# Binding a thioredoxin family protein through side chains and backbone

A protein surface that mixes exposed nonpolar side chains, acidic groups and open stretches of backbone poses several chemical problems at once. A binder has to cover the nonpolar patches while giving any polar group it buries a substitute for water. Our target, a thioredoxin family protein from Gammaproteobacteria, offers such a surface to a 72-residue minibinder. All structures here are generated by a model, and the effects on binding are predicted from them, not measured.

Target sequence: MAANNDLPLYSKIYDEQRDPFKDAAAAITLAKQTNRNVLIEIGGNWCTWCHKIDDFLAKNPDIYQQLHNNFVLLKVSVSDSNENSEFMKSLPPVLGYPHMYVATGKGKMILSKDTAEFLHSSDLSGKLAGTYSRAAWLEFIDLWAARNNAQNLAKKDQISGGSSNKHSSNQSHNQGNKQSNKQG

Starting binder: MARFGDPRLAEAVDELSVVVDLSSDGRKRYVIAFRNGDDVVYAPAQFRDEDRARIYAEQFKAYVREVRARRR

Binder loop residues 43 to 48 run across target W46, W49, G96 and Y97, making backbone hydrogen bonds along the way. The binder's third strand lies against target L124, S125 and A129, its second helix covers target L95, and its arginines pair with target D80 and E83. Each trial applies script-chosen swaps to the running best binder, initially the starting design.

## The central loop and its flanks

Trial 1 is V41I+P44Y. Binder V41, in the third strand, touches target L124 and A129. Binder P44 nestles among target W49, A116, L119 and Y132, with a backbone hydrogen bond to T115. With these swaps, predicted binding comes out weaker than for the running best. No reliable pose emerges, though tyrosine may be too large for the space that proline fills.

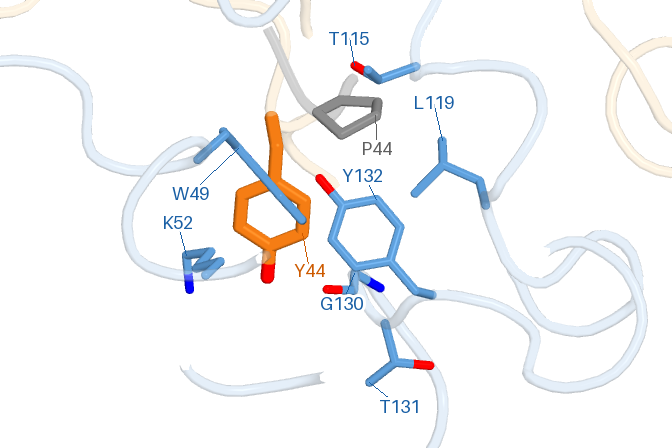
P44Y is overlaid on the earlier pose near target W49, L119 and Y132, with the old side chain gray, the new one orange and target residues blue. These views use one predicted model apiece and draw its polar contacts as dashes; the description keeps to bonds found in a majority of the models.

Trial 2 is R3K+Y56I. Binder loop residue R3 grazes target D114 and E117, while Y56, in the binder's second helix, rests on target L95 and hydrogen bonds to D114. Modelled with the target, the variant is seemingly a weaker binder. Its placement is uncertain. Isoleucine cannot supply tyrosine's hydrogen bond, but either swap could be responsible.

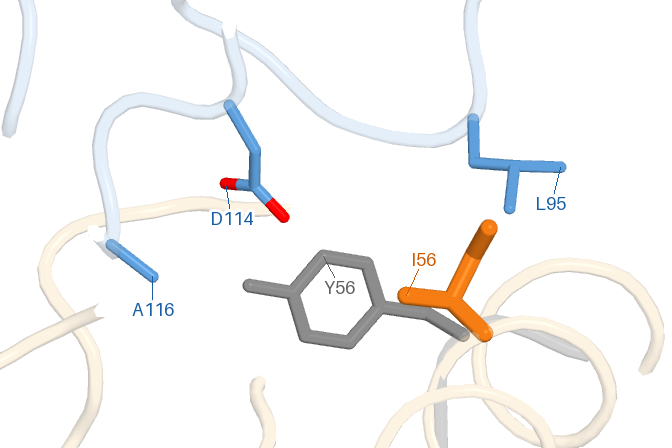
Y56I is overlaid on the earlier pose beside target L95, D114 and A116.

Trial 3, R3S+P44G, shortens that same arginine and removes the proline ring from beside target W49 and Y132. Under these swaps, predicted binding is worse. There is no dependable pose to tell us whether the lost charge or a looser loop matters.

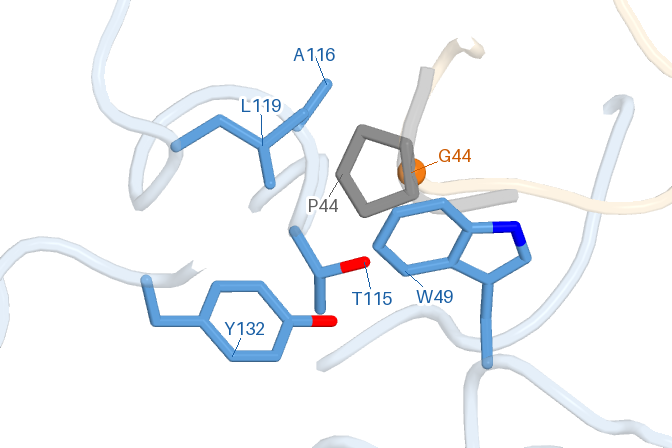
P44G is shown with target W49, T115, L119 and Y132.

Trial 4 is L9W+F47Y. Binder L9, in the first helix, contacts target S121 and L124, and binder loop residue F47 covers target L95 and G96. Predicted affinity decreases relative to the running best. The model finds no convincing placement, and either enlarged side chain might crowd its neighbours.

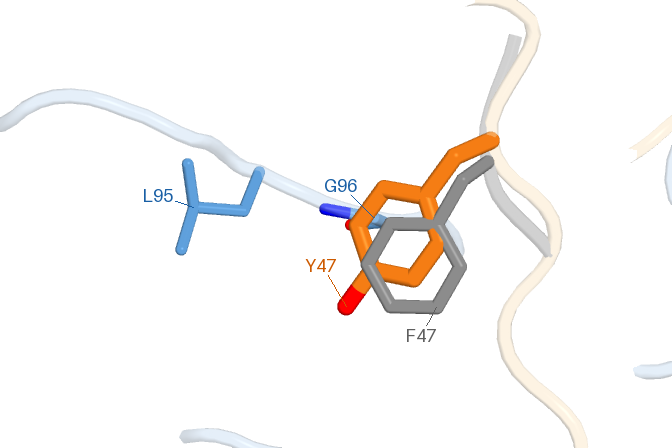
F47Y is overlaid on the earlier pose beside target L95 and G96.

Trial 5, G5A+V41I, changes a loop glycine that skims target E117 and the valine against target L124 and A129. Predicted binding comes out about equal to the running best. Binder A5 stays peripheral, I41 meets target D123, A129 and G130, and binder S23 gains contact with target W46. Isoleucine seems tolerated, which casts suspicion on P44Y in trial 1.

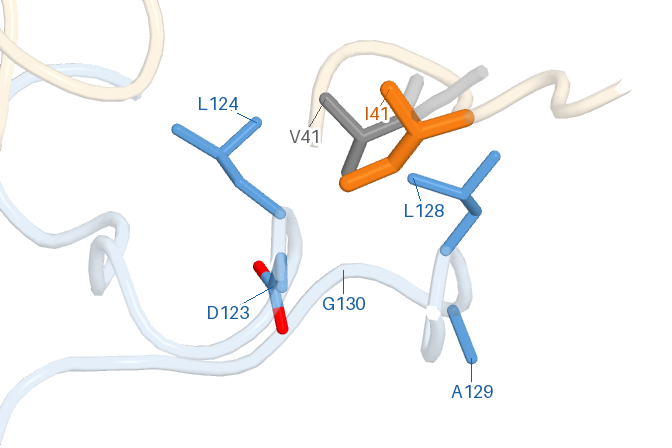
V41I is shown with target D123, L124, A129 and G130.

Trial 6 is P44G alone, taking the ring away from target W49, A116, L119 and Y132. The modelled variant is seemingly no different as a binder. Glycine only brushes this patch and loses the hydrogen bond to target T115, so the contacts do not explain the tolerance. The loss in trial 3 therefore probably involves R3S, alone or in combination.

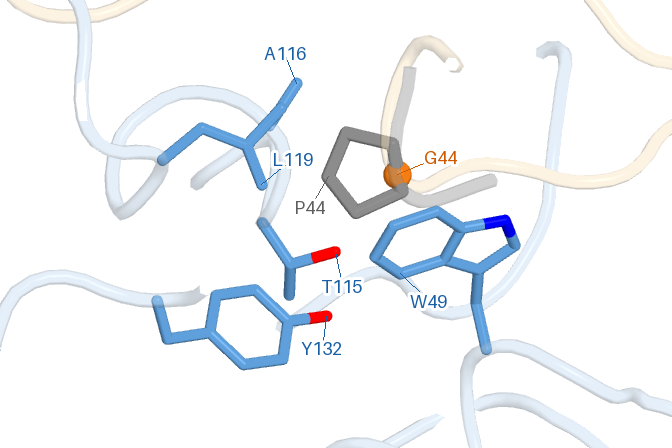
P44G is shown among target W49, A116, L119 and Y132.

Trial 7 is N36L+Q59W. Binder N36, in the second strand, lightly touches target L124, and binder Q59, in the second helix, just reaches target L95. Under these swaps, computed binding is worse. No trustworthy pose explains why, but placing nonpolar bulk near target leucines is evidently not sufficient.

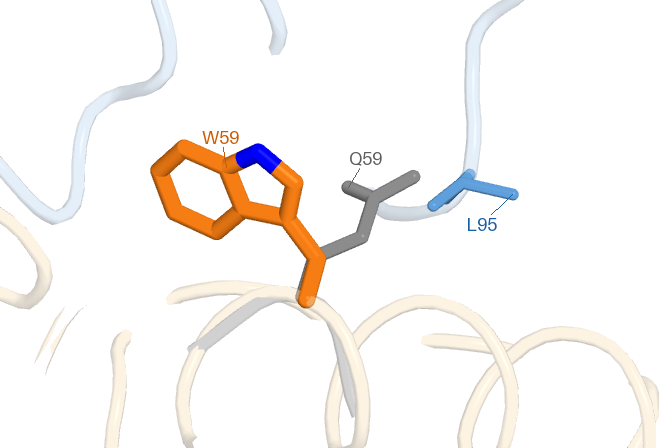
Q59W is overlaid on the earlier pose beside target L95.

Trial 8 is A45L, at a central loop alanine that scarcely reaches target W49, G96, Y97 and P98. Predicted affinity increases greatly, and this variant becomes the running best. Leucine packs against target G96 and Y97, the pose shifts, and binder Q46 gains contact with target W49. The longer nonpolar side chain probably fills space that alanine leaves empty. Because the swap is made alone, we can credit it with the gain.

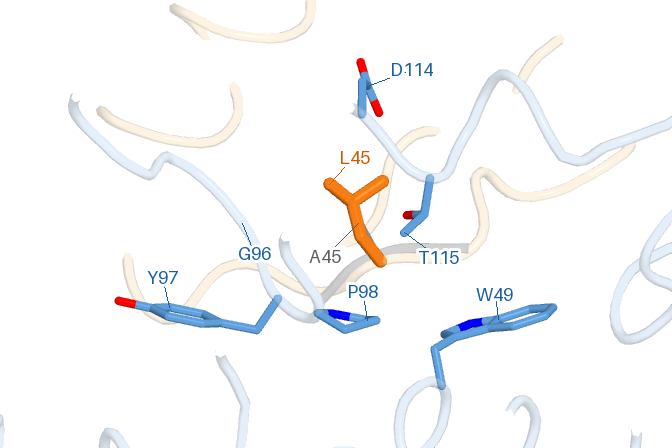
A45L is shown with target W49, G96, Y97 and P98.

Trial 9 applies P44G with binder L45 in place, where the proline contacts target W49, T115, A116, L119 and Y132. Predicted binding comes out weaker than for the running best. Glycine gives up close packing and the hydrogen bond to target T115. The binder shifts, and its Q46 trades target W49 for W46. Comparison with trial 6 suggests that the value of proline depends on its neighbours.

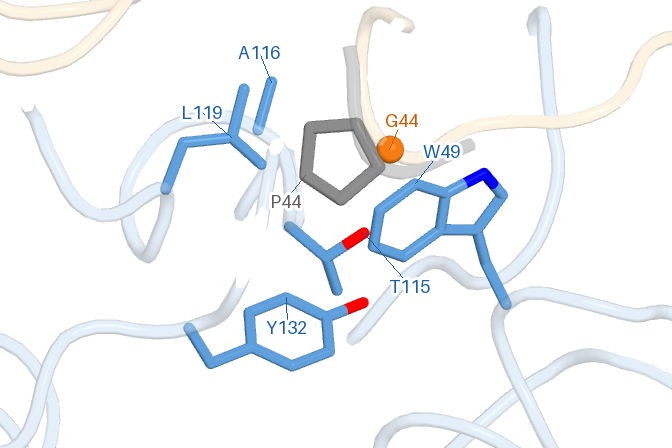
P44G is shown beside target W49, T115 and Y132.

## The third strand and the patch around target L95

Trial 10 is D39E+I55Q. Binder strand residue D39 lies against target L124 and S125, and binder helix residue I55 against target L95. The modelled variant seems no different as a binder, and the running best stays. Both new side chains keep the same partners, perhaps because their methylene groups provide enough packing surface.

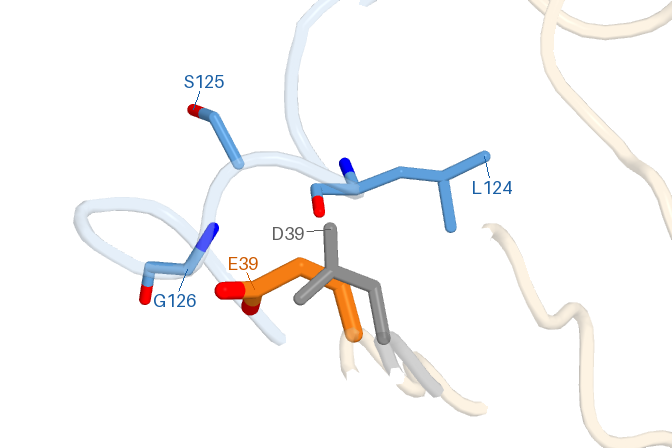
D39E is shown with target L124, S125 and G126.

Trial 11 is V13M+Y42N. Binder V13, in a loop, has no persistent target contact, and binder Y42, in the third strand, grazes target L119 and A129. Under these swaps, predicted binding is worse. Binder M13 finds no steady partner, N42 skims target W49, and the shifted pose separates binder Q46 from that tryptophan. Direct contacts explain little, so the cause may lie in the binder's own packing.

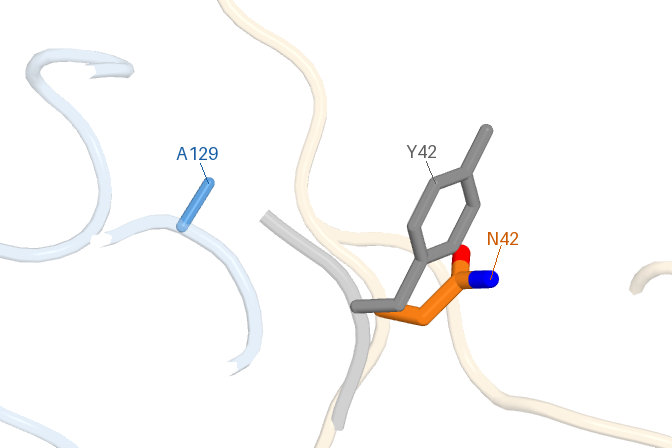
Y42N is shown near target A129.

Trial 12 is R29A+F47N. Binder R29, in the second strand, only brushes target W46 in the running best, while binder F47 covers target L95 and G96. Predicted affinity decreases. Binder A29 has no steady contact, and N47 hydrogen bonds to the backbone of target L95. The binder moves, gaining other contacts around target L95 and D114 while its third strand loses some with target L124, S125 and A129. A hydrogen bond may be poor compensation for an aromatic face, although the missing arginine could also matter.

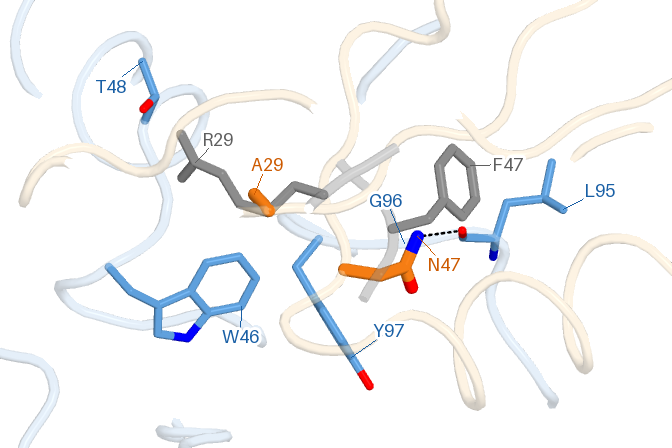
R29A+F47N is shown with target W46, L95, G96 and Y97.

## The central loop and the neighbouring strands

Trial 13 is L45M, replacing the leucine on target G96 and Y97. Predicted binding comes out about equal, so leucine stays. Methionine reaches target D114, T115 and A116 instead, and binder R3 gains a salt bridge to target D114. This position seems to accept more than one nonpolar shape larger than alanine.

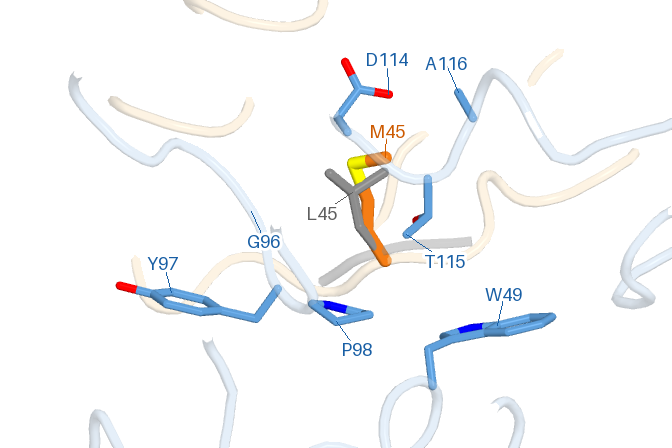
L45M is shown with target G96, Y97, D114, T115 and A116.

Trial 14, D39L+P44A, replaces the aspartate on target L124 and S125 and the proline between target W49 and L119. The modelled variant is seemingly a weaker binder. In a shifted pose, binder L39 keeps only target S125. Binder A44 retains target W49, Y132 and the backbone bond to T115, but no longer packs against A116 or L119. Thinner packing at either position could account for the loss.

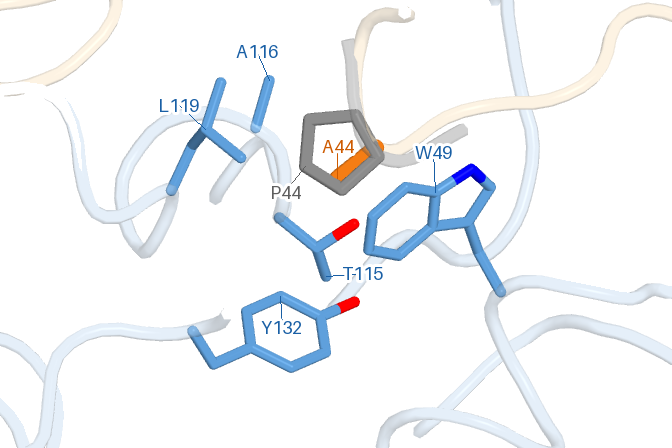
P44A is shown with target W49, T115, L119 and Y132.

Trial 15 is F47Y+I55T. Both original residues rest on target L95, and the phenylalanine also covers target G96. Under these swaps, predicted binding is far worse. No credible pose results, but hydroxyl groups may be costly to bury against a leucine. F47Y also appears in trial 4, which makes it suspect without isolating it.

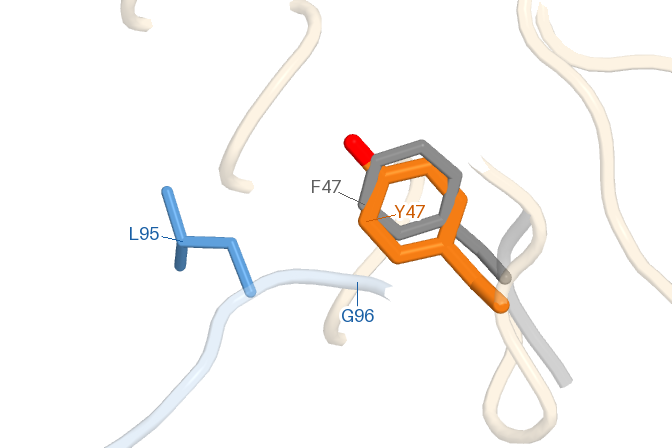
F47Y is overlaid on the earlier pose next to target L95 and G96.

Trial 16 is D39H+Y42H, both in the third strand. The aspartate contacts target L124 and S125, and the tyrosine skims target L119 and A129. Predicted affinity increases, and both swaps join A45L in the running best. Binder H39 packs against target S125 and hydrogen bonds to its backbone, while binder H42 only grazes target W49 and L119. Binder L45 and Q46 also gain contact with target D114 and W46, respectively. Unlike a charged aspartate, histidine can donate a hydrogen bond, which may help, but neither swap is tested alone.

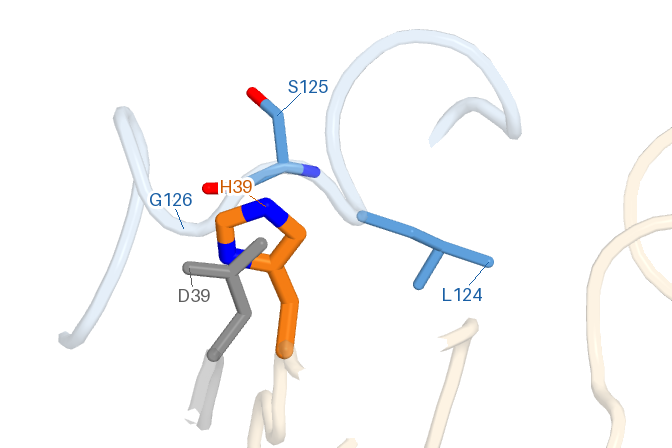
D39H is shown with target L124, S125 and G126.

Trial 17 is S23G+P44G. Binder S23, in the first strand, brushes target W46. The proline sits against target W49, A116, L119 and Y132, with its backbone bonded to T115. Predicted binding comes out stronger than for the running best, and both swaps are kept. Binder G44 makes backbone hydrogen bonds to target T115 and Y132. Binder G23 touches little, but its neighbours S24 and D25 settle on target W46, with S24 adding a backbone hydrogen bond, while binder V41 leaves target L119 and L124. Glycine's flexibility may let the backbone approach more closely. Since P44G alone brings no gain in earlier designs, the benefit probably depends on S23G or the histidines already present.

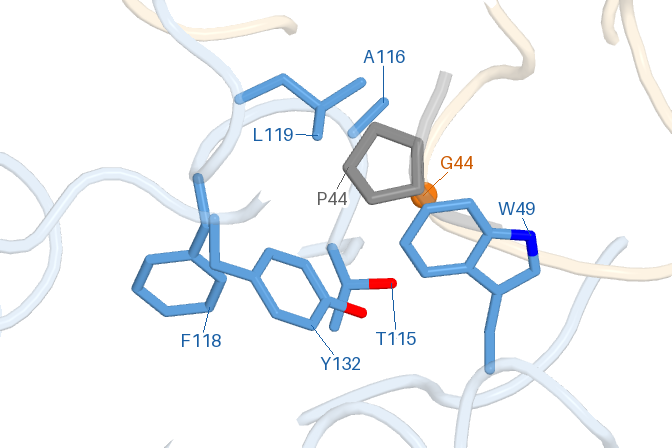
P44G is shown with target W49, T115, F118 and Y132.

## The interface as a whole

The best design overall carries S23G+D39H+Y42H+P44G+A45L and is predicted to bind far better than the starting design.

Final binder: MARFGDPRLAEAVDELSVVVDLGSDGRKRYVIAFRNGDHVVHAGLQFRDEDRARIYAEQFKAYVREVRARRR

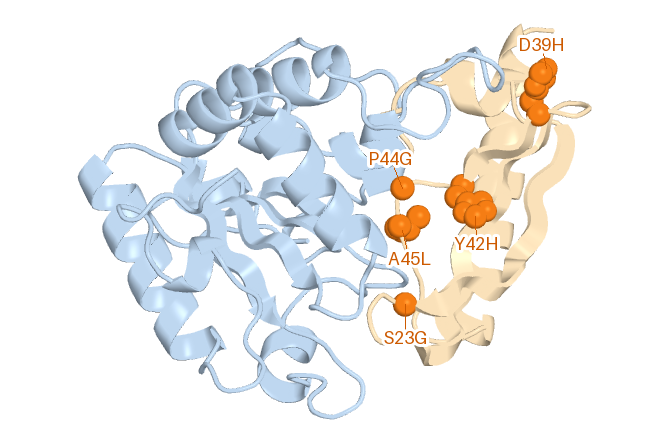
The final complex is shown with the target pale blue, the binder pale orange and the side chains that differ from the start as orange spheres.

The predictions favor a central binder loop that combines backbone hydrogen bonds with nonpolar packing. The clearest preference is for leucine at binder position 45, against target G96 and Y97, with methionine about as good. They also favor keeping binder F47 and Y56 around target L95, although that evidence comes from paired swaps. Binder Q46 bonds to target T48 and Y97, and binder R27, R29 and R48 meet the acidic patch at target D80 and E83, but none of these is tested individually.

In the binder's third strand, the predictions favor histidines at 39 and 42 as a pair and accept valine or isoleucine at 41. At binder position 44 they favor proline for packing, or glycine when accompanied by G23 and those histidines. They count against variants that put a bulky ring at binder position 44, add polarity at 47, or introduce tryptophan at 9 or 59.